Interviewer: The starting design is a nanobody against a bacterial peptidyl-prolyl cis-trans isomerase.

Target: MAEITTESGLIYEDVTPGTGDEAKAGQRVSVHYTGWLTDGTKFDSSKDRNDPFAFPLGAGHVIKGWDEGVQGMKTGGVRKLTIPPHLGYGARGAGGVIPPNATLVFEVELLQVS

Starting design: QLQLVESGGGLVQPGGSLRLSCEASGSIKINDIMAWYRQAPGKQRELVAWINSDGGTNYADSVKGRFTISRDNAKNTVYLQMNSLRPEDTAIYYCAARQLPLVRDRTHWGKGTPVTVSS

In silico complex, binder last:
């Protein structure tokens, strides 16, 4: 699968193309995800107890790399996101869990659009 | 509404142990990164330990080998076992829940439980 770098600097790759509904800004989406730092440290996953993560896409509830990177996914798809710091948590990081100026890697599986 | 409530703090002698608990309440289970922070008088709040949803853990260097974070998802509770306590561990300890990739300002904080280590 080809890696794509967007104008914002987001890097994404569709690991598995989806076949269902397309995720668009303004919709509510439900996903499974796993997140890592570039050193391989896994910092989060939604797969515990099969509890998918749902959010309003494009609404600024999630980091900018997610609001950009989940758009255009289709249900059943898996997308790898490589998120530079300005689309993530920037120079401040996130409470010591995410260090300053961290690049984040996520794998996101789109489960539902509504 | 989600509420995090810490308990188990108190006064303990150097070399002693305490177990802190953080119970989440509300209708929604937290499938988040759970963390303990502490704030000593006159100091900024600092990360102590965090645990992710699949049980991976991380510790501040100052507590590594002495403190253990754990979770019991059935009880919606996170624990901090604190062994070999030192006077510099004296602080108010806060539980926090954060879900990445949520933006920073969506962190849920507890009200804190004080821990004093002194003879």
């Amino acid at each position: 699968m080809a890696e794509i770098t967007t104008e914002s600097g987001l890097i994404y790759e569709d690991v598995t193309p989806g076949t269902g509904d397309e995720a668009k800004a303004g919709q509510r989406v439900s996903v499974h995800y796993t997140g890592w730092l570039t050193d391989g440290t896994k910092f989060d996953s939604s797969k515990d107890r099969n509890d998918p993560f749902a959010f309003p896409l494009g609404a600024g509830h999630v980091i900018k790399g997610w609001d950009e990177g989940v758009q255009g996914m289709k249900t059943g798809g898996v997308r790898k996101l490589t998120i530079p710091p300005h689309l993530g948590y920037g120079a401040r990081g996130a409470g010591g869990v995410i260090p300053p100026n961290a690049t984040l890697v996520f794998e996101v599986e789109l489960l539902q659009v509504s | 509404q989600l509420q995090l409530v810490e308990s188990g703090g108190g006064l303990v002698q150097p070399g002693g142990s305490l177990r802190l608990s953080c119970e989440a309440s509300g209708s929604i289970k937290i499938n988040d990164i759970m963390a303990w922070y502490r704030q000593a008088p006159g100091k900024q709040r600092e990360l102590v330990a965090w645990i992710n949803s699949d049980g991976g853990t991380n510790y501040a260097d100052s507590v590594k080998g002495r403190f253990t974070i754990s979770r019991d998802n059935a009880k919606n509770t996170v624990y901090l076992q604190m062994n070999s306590l030192r006077p510099e561990d004296t602080a108010i300890y806060y539980c926090a829940a954060r879900q990445l990739p949520l933006v920073r300002d969506r962190t849920h904080w507890g009200k804190g439980t004080p821990v004093t280590v002194s003879s």

How does it sit?

Designer: Numbering each chain sequentially, its CDR3 loop places P101 in a pocket lined by target Y33, F53, V62, I63, W66 and F106. Binder W50 rests on target T41, F43 and V97, while binder N52 and S53 hydrogen-bond to the target backbone. All structures and outcomes here are computed, and none is confirmed by measurement.

Interviewer: The first trial makes D54->G, R98->T and P101->L. Besides that pocket proline, it replaces a salt bridge to target K42 and an arginine grazing target A94, G95 and V97. Say whether this raises binding.

Designer: It does, greatly, in the prediction, making this the current lead. L101 keeps most pocket contacts and the backbone hydrogen bond to target I63. G54 and T98 make little contact. Leucine may fill the pocket better, but no swap is isolated.

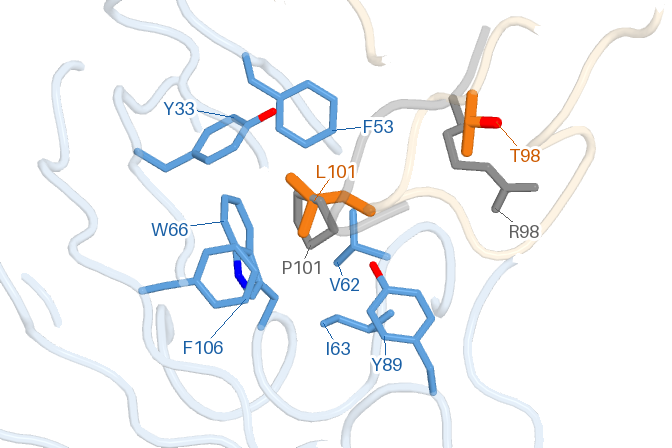
P101->L and R98->T are shown with old side chains gray, new ones orange, and target residues including Y33, F53 and W66 blue. These views use one predicted model apiece and draw its polar contacts as dashes; some don't hold up in repeat predictions, and the text doesn't count them.

Interviewer: K29 brushes target D51, and L101 occupies the pocket. Do K29->N and L101->Y bring stronger binding than the current lead's?

Designer: No, predicted binding weakens sharply. N29 has no steady partner. Y101 keeps only target Y33 and F53, suggesting that tyrosine is too bulky to seat properly.

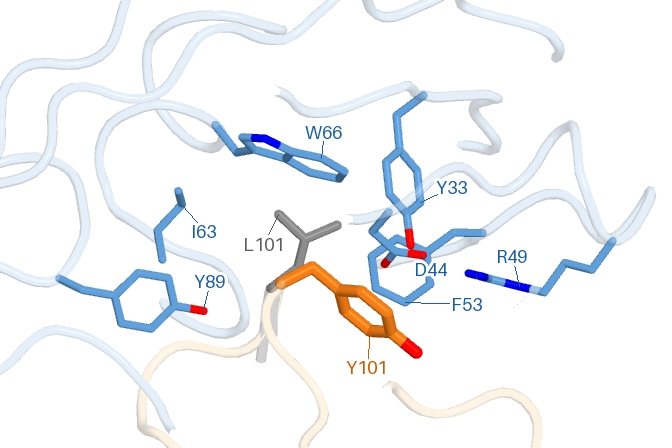
L101->Y is shown with target Y33, F53 and W66.

Interviewer: W50 covers target T41, F43 and V97, and G54 skims target D48. What would you expect from W50->Y and G54->H, with L101->I in the pocket?

Designer: Probably much weaker binding. No reliable pose emerges, so contacts cannot explain it.

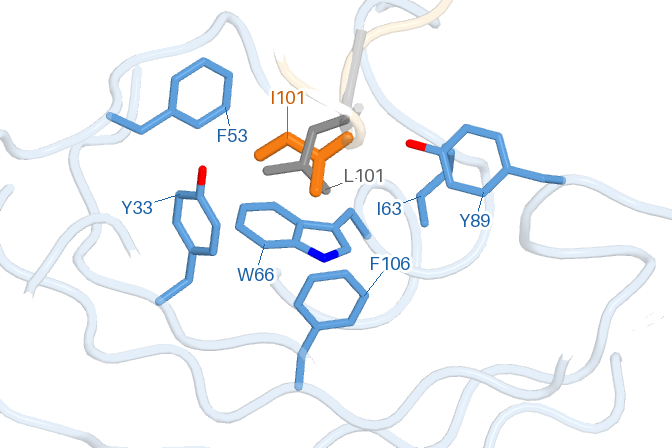
L101->I is shown with target Y33, I63 and W66.

Interviewer: N31 hydrogen-bonds to target R49 and D51, and binder R106 leans on target Y89. What do N31->Y, R106->V and the pocket swap L101->V do to affinity?

Designer: They reduce predicted affinity severely. The binder's placement is uncertain, leaving the cause open.

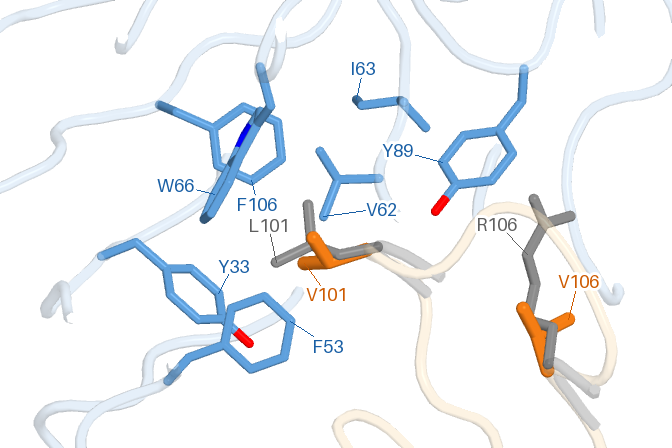
L101->V and R106->V are shown with target F53, W66 and Y89.

Interviewer: W50->M, L101->T and R106->I alter the contacts with the target's F43 patch, pocket and Y89, respectively. Is binding tightened or loosened?

Designer: Greatly loosened, by the look of the prediction, with no dependable pose. Polar threonine may suit the greasy pocket poorly.

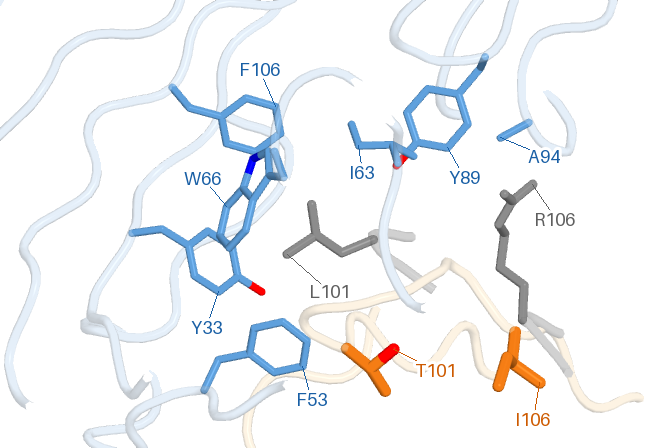
L101->T and R106->I are laid onto the earlier design's pose beside target F53, W66 and Y89.

Interviewer: Binder L101 and L102 both touch target F53. Say whether L101->I with L102->N raises binding.

Designer: It doesn't; it lowers predicted binding. I101 loses target I63 and F106, including the backbone bond, and N102 only grazes target H61. Isoleucine branches closer to the backbone than leucine and may fit differently.

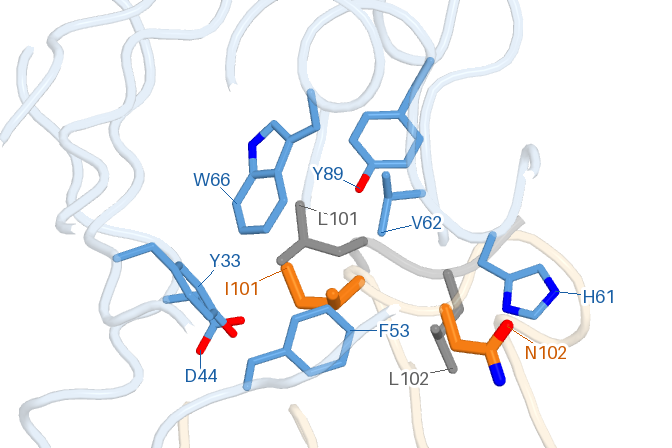
L101->I and L102->N are shown with target Y33, F53 and H61.

Interviewer: Binder I33 touches target V97, while T98 has no steady partner. Do I33->L and T98->I bring stronger binding?

Designer: Yes, stronger binding is predicted, and this becomes the current lead. Binder L33 keeps target V97, binder I98 brushes it, and binder L47 now reaches it too. Together they may give that valine a snugger nonpolar surround.

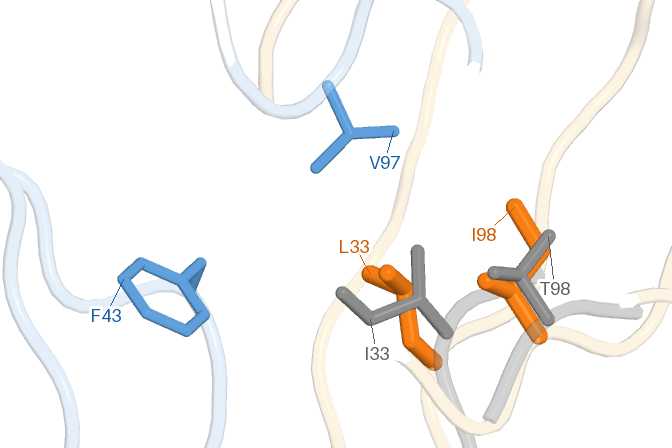
I33->L and T98->I are shown with target F43 and V97.

Interviewer: What would you expect from W50->L on the target's F43 patch, G54->Q beside target D48, and L101->F in the pocket?

Designer: Probably a large loss of binding. Without a trustworthy pose, I cannot assign it to any contact.

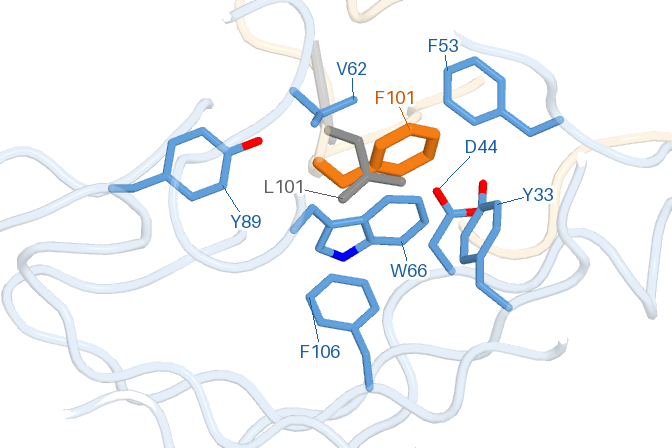
L101->F is shown with target Y33, F53 and W66.

Interviewer: D32 forms a salt bridge with target R49, and L100 lies against target F43 and I98. What do D32->I and L100->I do to affinity?

Designer: They raise predicted affinity, and both join the current lead. I32 rests against target R49, while I100 keeps the leucine's contacts and adds target D44. The extra packing may outweigh the salt bridge, since exposed charge pairs often contribute little.

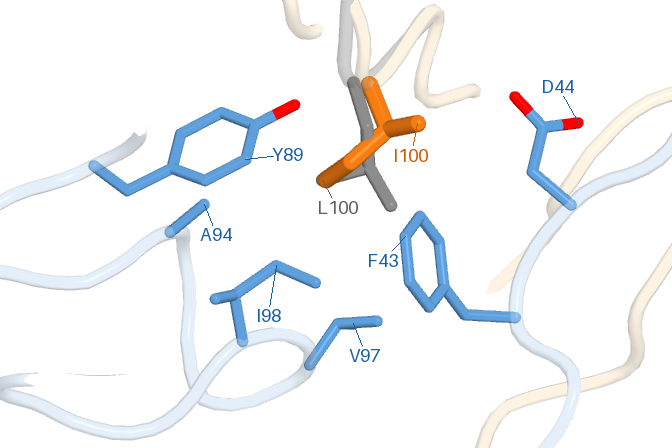
L100->I is shown with target F43, D44 and I98.

Interviewer: N52 hydrogen-bonds to the backbone of target K42, and G54's backbone bonds to target D48. With N52->E and G54->D, is binding tightened or loosened?

Designer: Markedly loosened, as modelled. D54 gains a salt bridge to target K42, but N52's bond disappears and both new acids sit near target D48. Repulsion probably outweighs the gain.

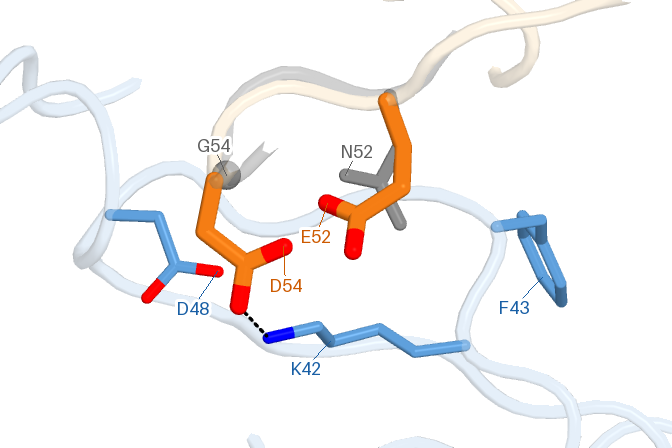
N52->E and G54->D are shown with target K42, F43 and D48.

Interviewer: Binder S53 touches target D48 and hydrogen-bonds to target R49. Say whether S53->E, with L101->F in the pocket, raises binding.

Designer: It doesn't; computed binding falls steeply, and the pose is unresolved. Charge repulsion and pocket crowding are both possible.

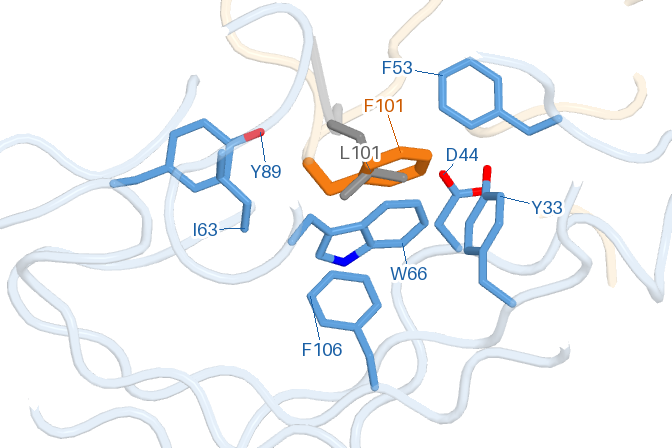
L101->F is shown with target F53, I63 and F106.

Interviewer: S53->T changes that same serine, and L102->N replaces the leucine on target F53. Do they bring stronger binding?

Designer: No, predicted binding weakens. T53 bonds to the backbone of target S45, but N102 scarcely reaches target F53, and binder I32 and L101 each lose some packing. Both trials containing N102 fare worse, hinting that this position prefers a nonpolar side chain.

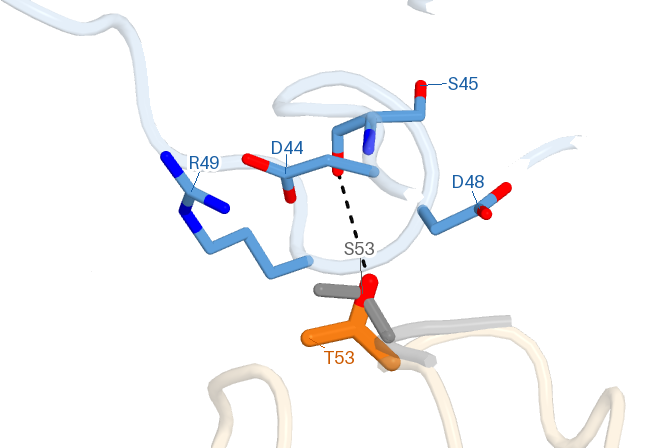
S53->T is shown with target S45, D48 and R49.

Interviewer: What would you expect from I32->L against target R49, W50->Y over target T41, F43 and V97, and L101->I in the pocket?

Designer: Probably weaker binding. L32 keeps target R49 and I101 retains much of the pocket, but Y50 holds only target V97. The smaller ring may not span the patch that tryptophan covers.

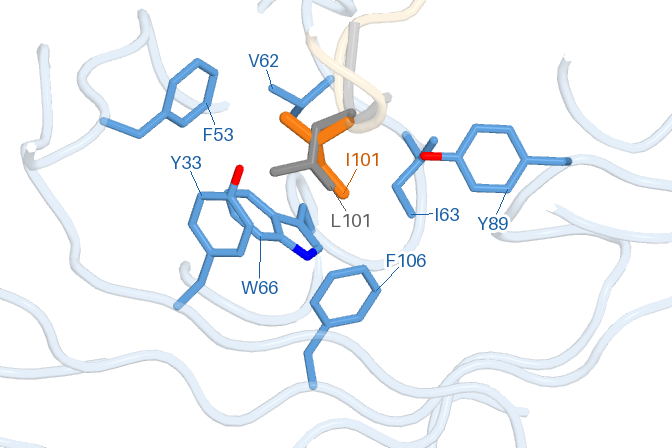
L101->I is shown with target F53, V62 and I63.

Interviewer: L33 touches target V97. V103 lies on target H61 and V62, with a backbone bond to the histidine. What do L33->K and V103->N do to affinity?

Designer: They reduce it heavily in the prediction. No pose is convincing, so the cost of putting polar groups at nonpolar contacts is only a possible explanation.

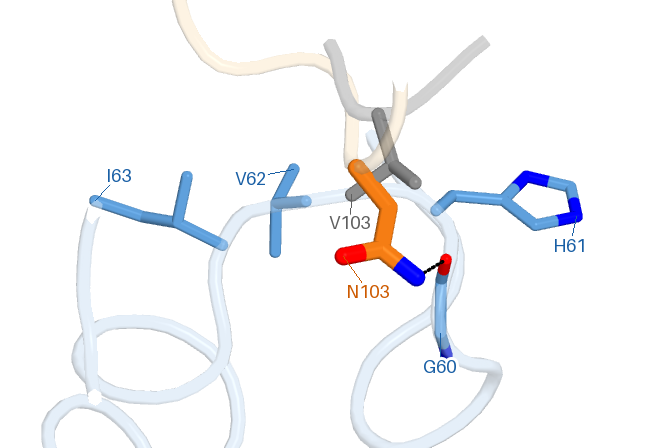
V103->N is shown with target H61 and V62.

Interviewer: With I32->W at the contact with target R49, and L33->V at target V97, is binding tightened or loosened?

Designer: Loosened, going by the prediction. V33 adds target D44, but W32 merely skims target R49, and binder L47 loses target V97. Tryptophan's extra bulk seems to buy no useful packing.

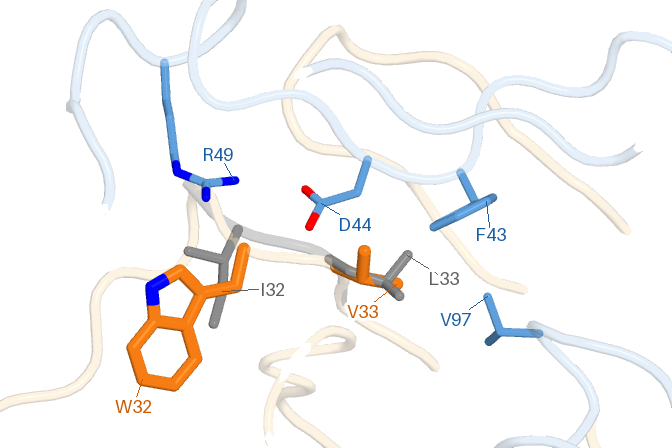
I32->W and L33->V are shown with target D44, R49 and V97.

Interviewer: Next come I32->T, L102->R and V103->A, replacing residues on target R49, F53, and the H61 and V62 pair, respectively. Say whether they raise binding.

Designer: They don't; modelled binding drops. T32 and R102 make only glancing contacts. A103 keeps its backbone bond to target H61 but no longer packs against it. Thinner packing around the pocket is the likely cost.

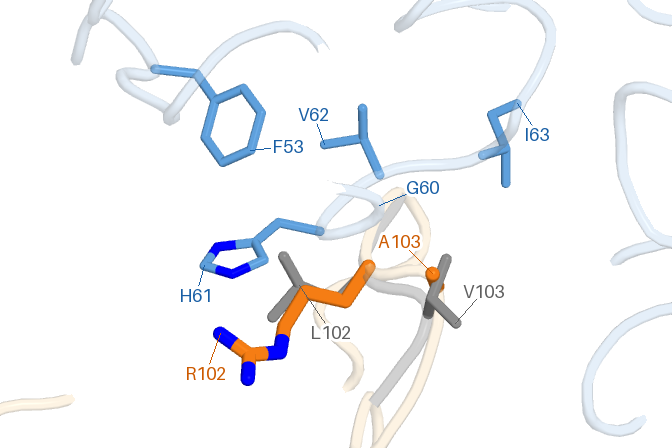
L102->R and V103->A are shown with target F53, H61 and V62.

Interviewer: Do L33->I, beside target V97, and L101->G, in the pocket, bring stronger binding than the current lead's?

Designer: No, far weaker binding is predicted. I33 adds target F43 and D44, and G101 makes backbone bonds to target I63 and Y89. But glycine has no side chain to fill the pocket, and those bonds apparently cannot compensate.

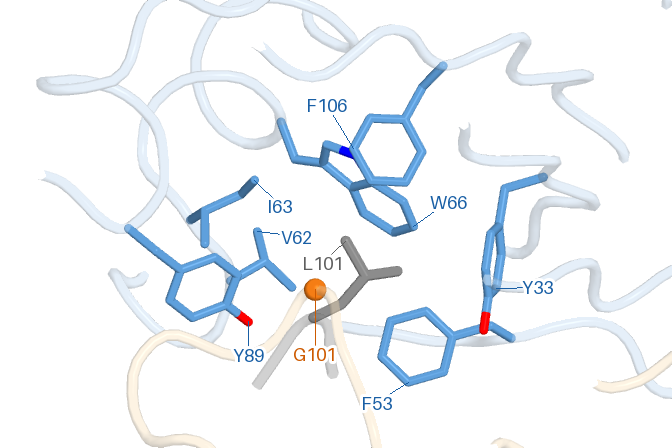
L101->G is shown with target I63, W66 and Y89.

Interviewer: What would you expect from L101->R in the pocket, with R106->N at the contact with target Y89?

Designer: Probably much weaker binding. R101 gains a salt bridge to target D44 and a hydrogen bond to target Y33, while N106 bonds to target Y89. However, R101 brings positive charge into a nonpolar pocket and close to target R49, which may cost more than those bonds return.

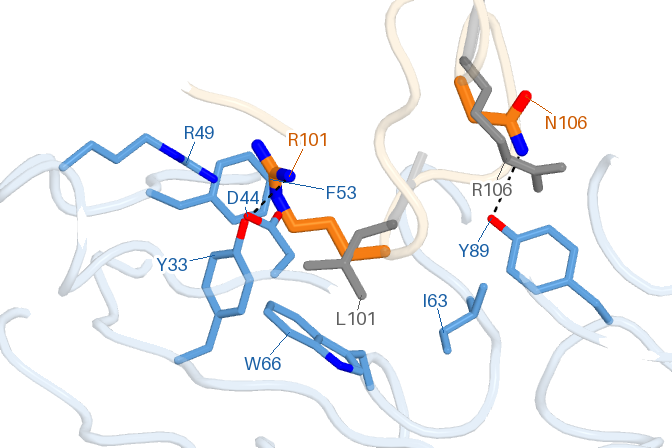
L101->R and R106->N are shown with target D44, R49 and Y89.

Interviewer: I100 touches target F43, D44 and I98, and its backbone bonds to target Y89, where binder R106 also rests. What do I100->W and R106->L do to affinity?

Designer: They reduce computed affinity sharply. L106 keeps target Y89 and W100 reaches more of the target, but the backbone bond from position 100 to Y89 goes, and binder W50 loses target F43. The large ring may displace its neighbors.

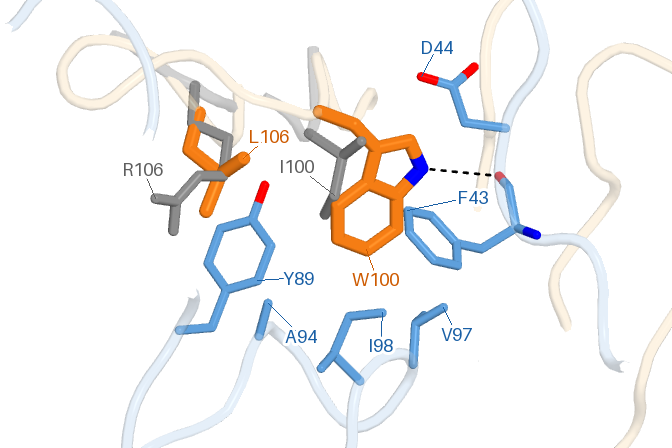
I100->W and R106->L are shown with target F43, Y89 and V97.

Interviewer: Which design ranks best overall?

Designer: The one carrying D32->I, I33->L, D54->G, R98->I, L100->I and P101->L. It has a confidently modelled interface and is predicted to bind far better than the start.

Its sequence: QLQLVESGGGLVQPGGSLRLSCEASGSIKINILMAWYRQAPGKQRELVAWINSGGGTNYADSVKGRFTISRDNAKNTVYLQMNSLRPEDTAIYYCAAIQILLVRDRTHWGKGTPVTVSS

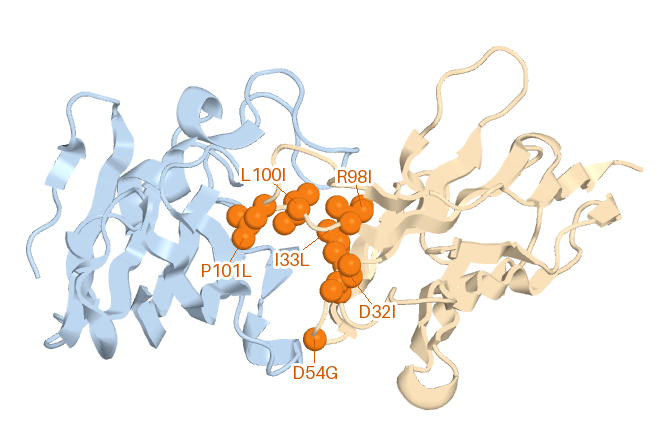
The whole final complex shows the target pale blue, the binder pale orange, and side chains differing from the start as orange spheres.

Interviewer: What does this target want from a binder?

Designer: The predictions favor leucine at binder position 101, filling the aromatic pocket while its backbone bonds to target I63. Around it they favor medium-sized nonpolar side chains: I100 on target F43, L102 on target F53, and V103 on target H61 and V62.

Further out, they favor binder W50 spanning target T41, F43 and V97, binder L33 and L47 against that same valine, I32 on target R49, and R106 on target Y89. Near target K42 and D48, they favor the binder's small, neutral N52, S53 and G54.

They disfavor acids near target D48, tryptophan at binder positions 32 or 100, polar replacements at 102 or 103, and aromatic, charged, tiny or beta-branched residues at 101. Because the swaps always come in groups, each single-position preference remains an inference.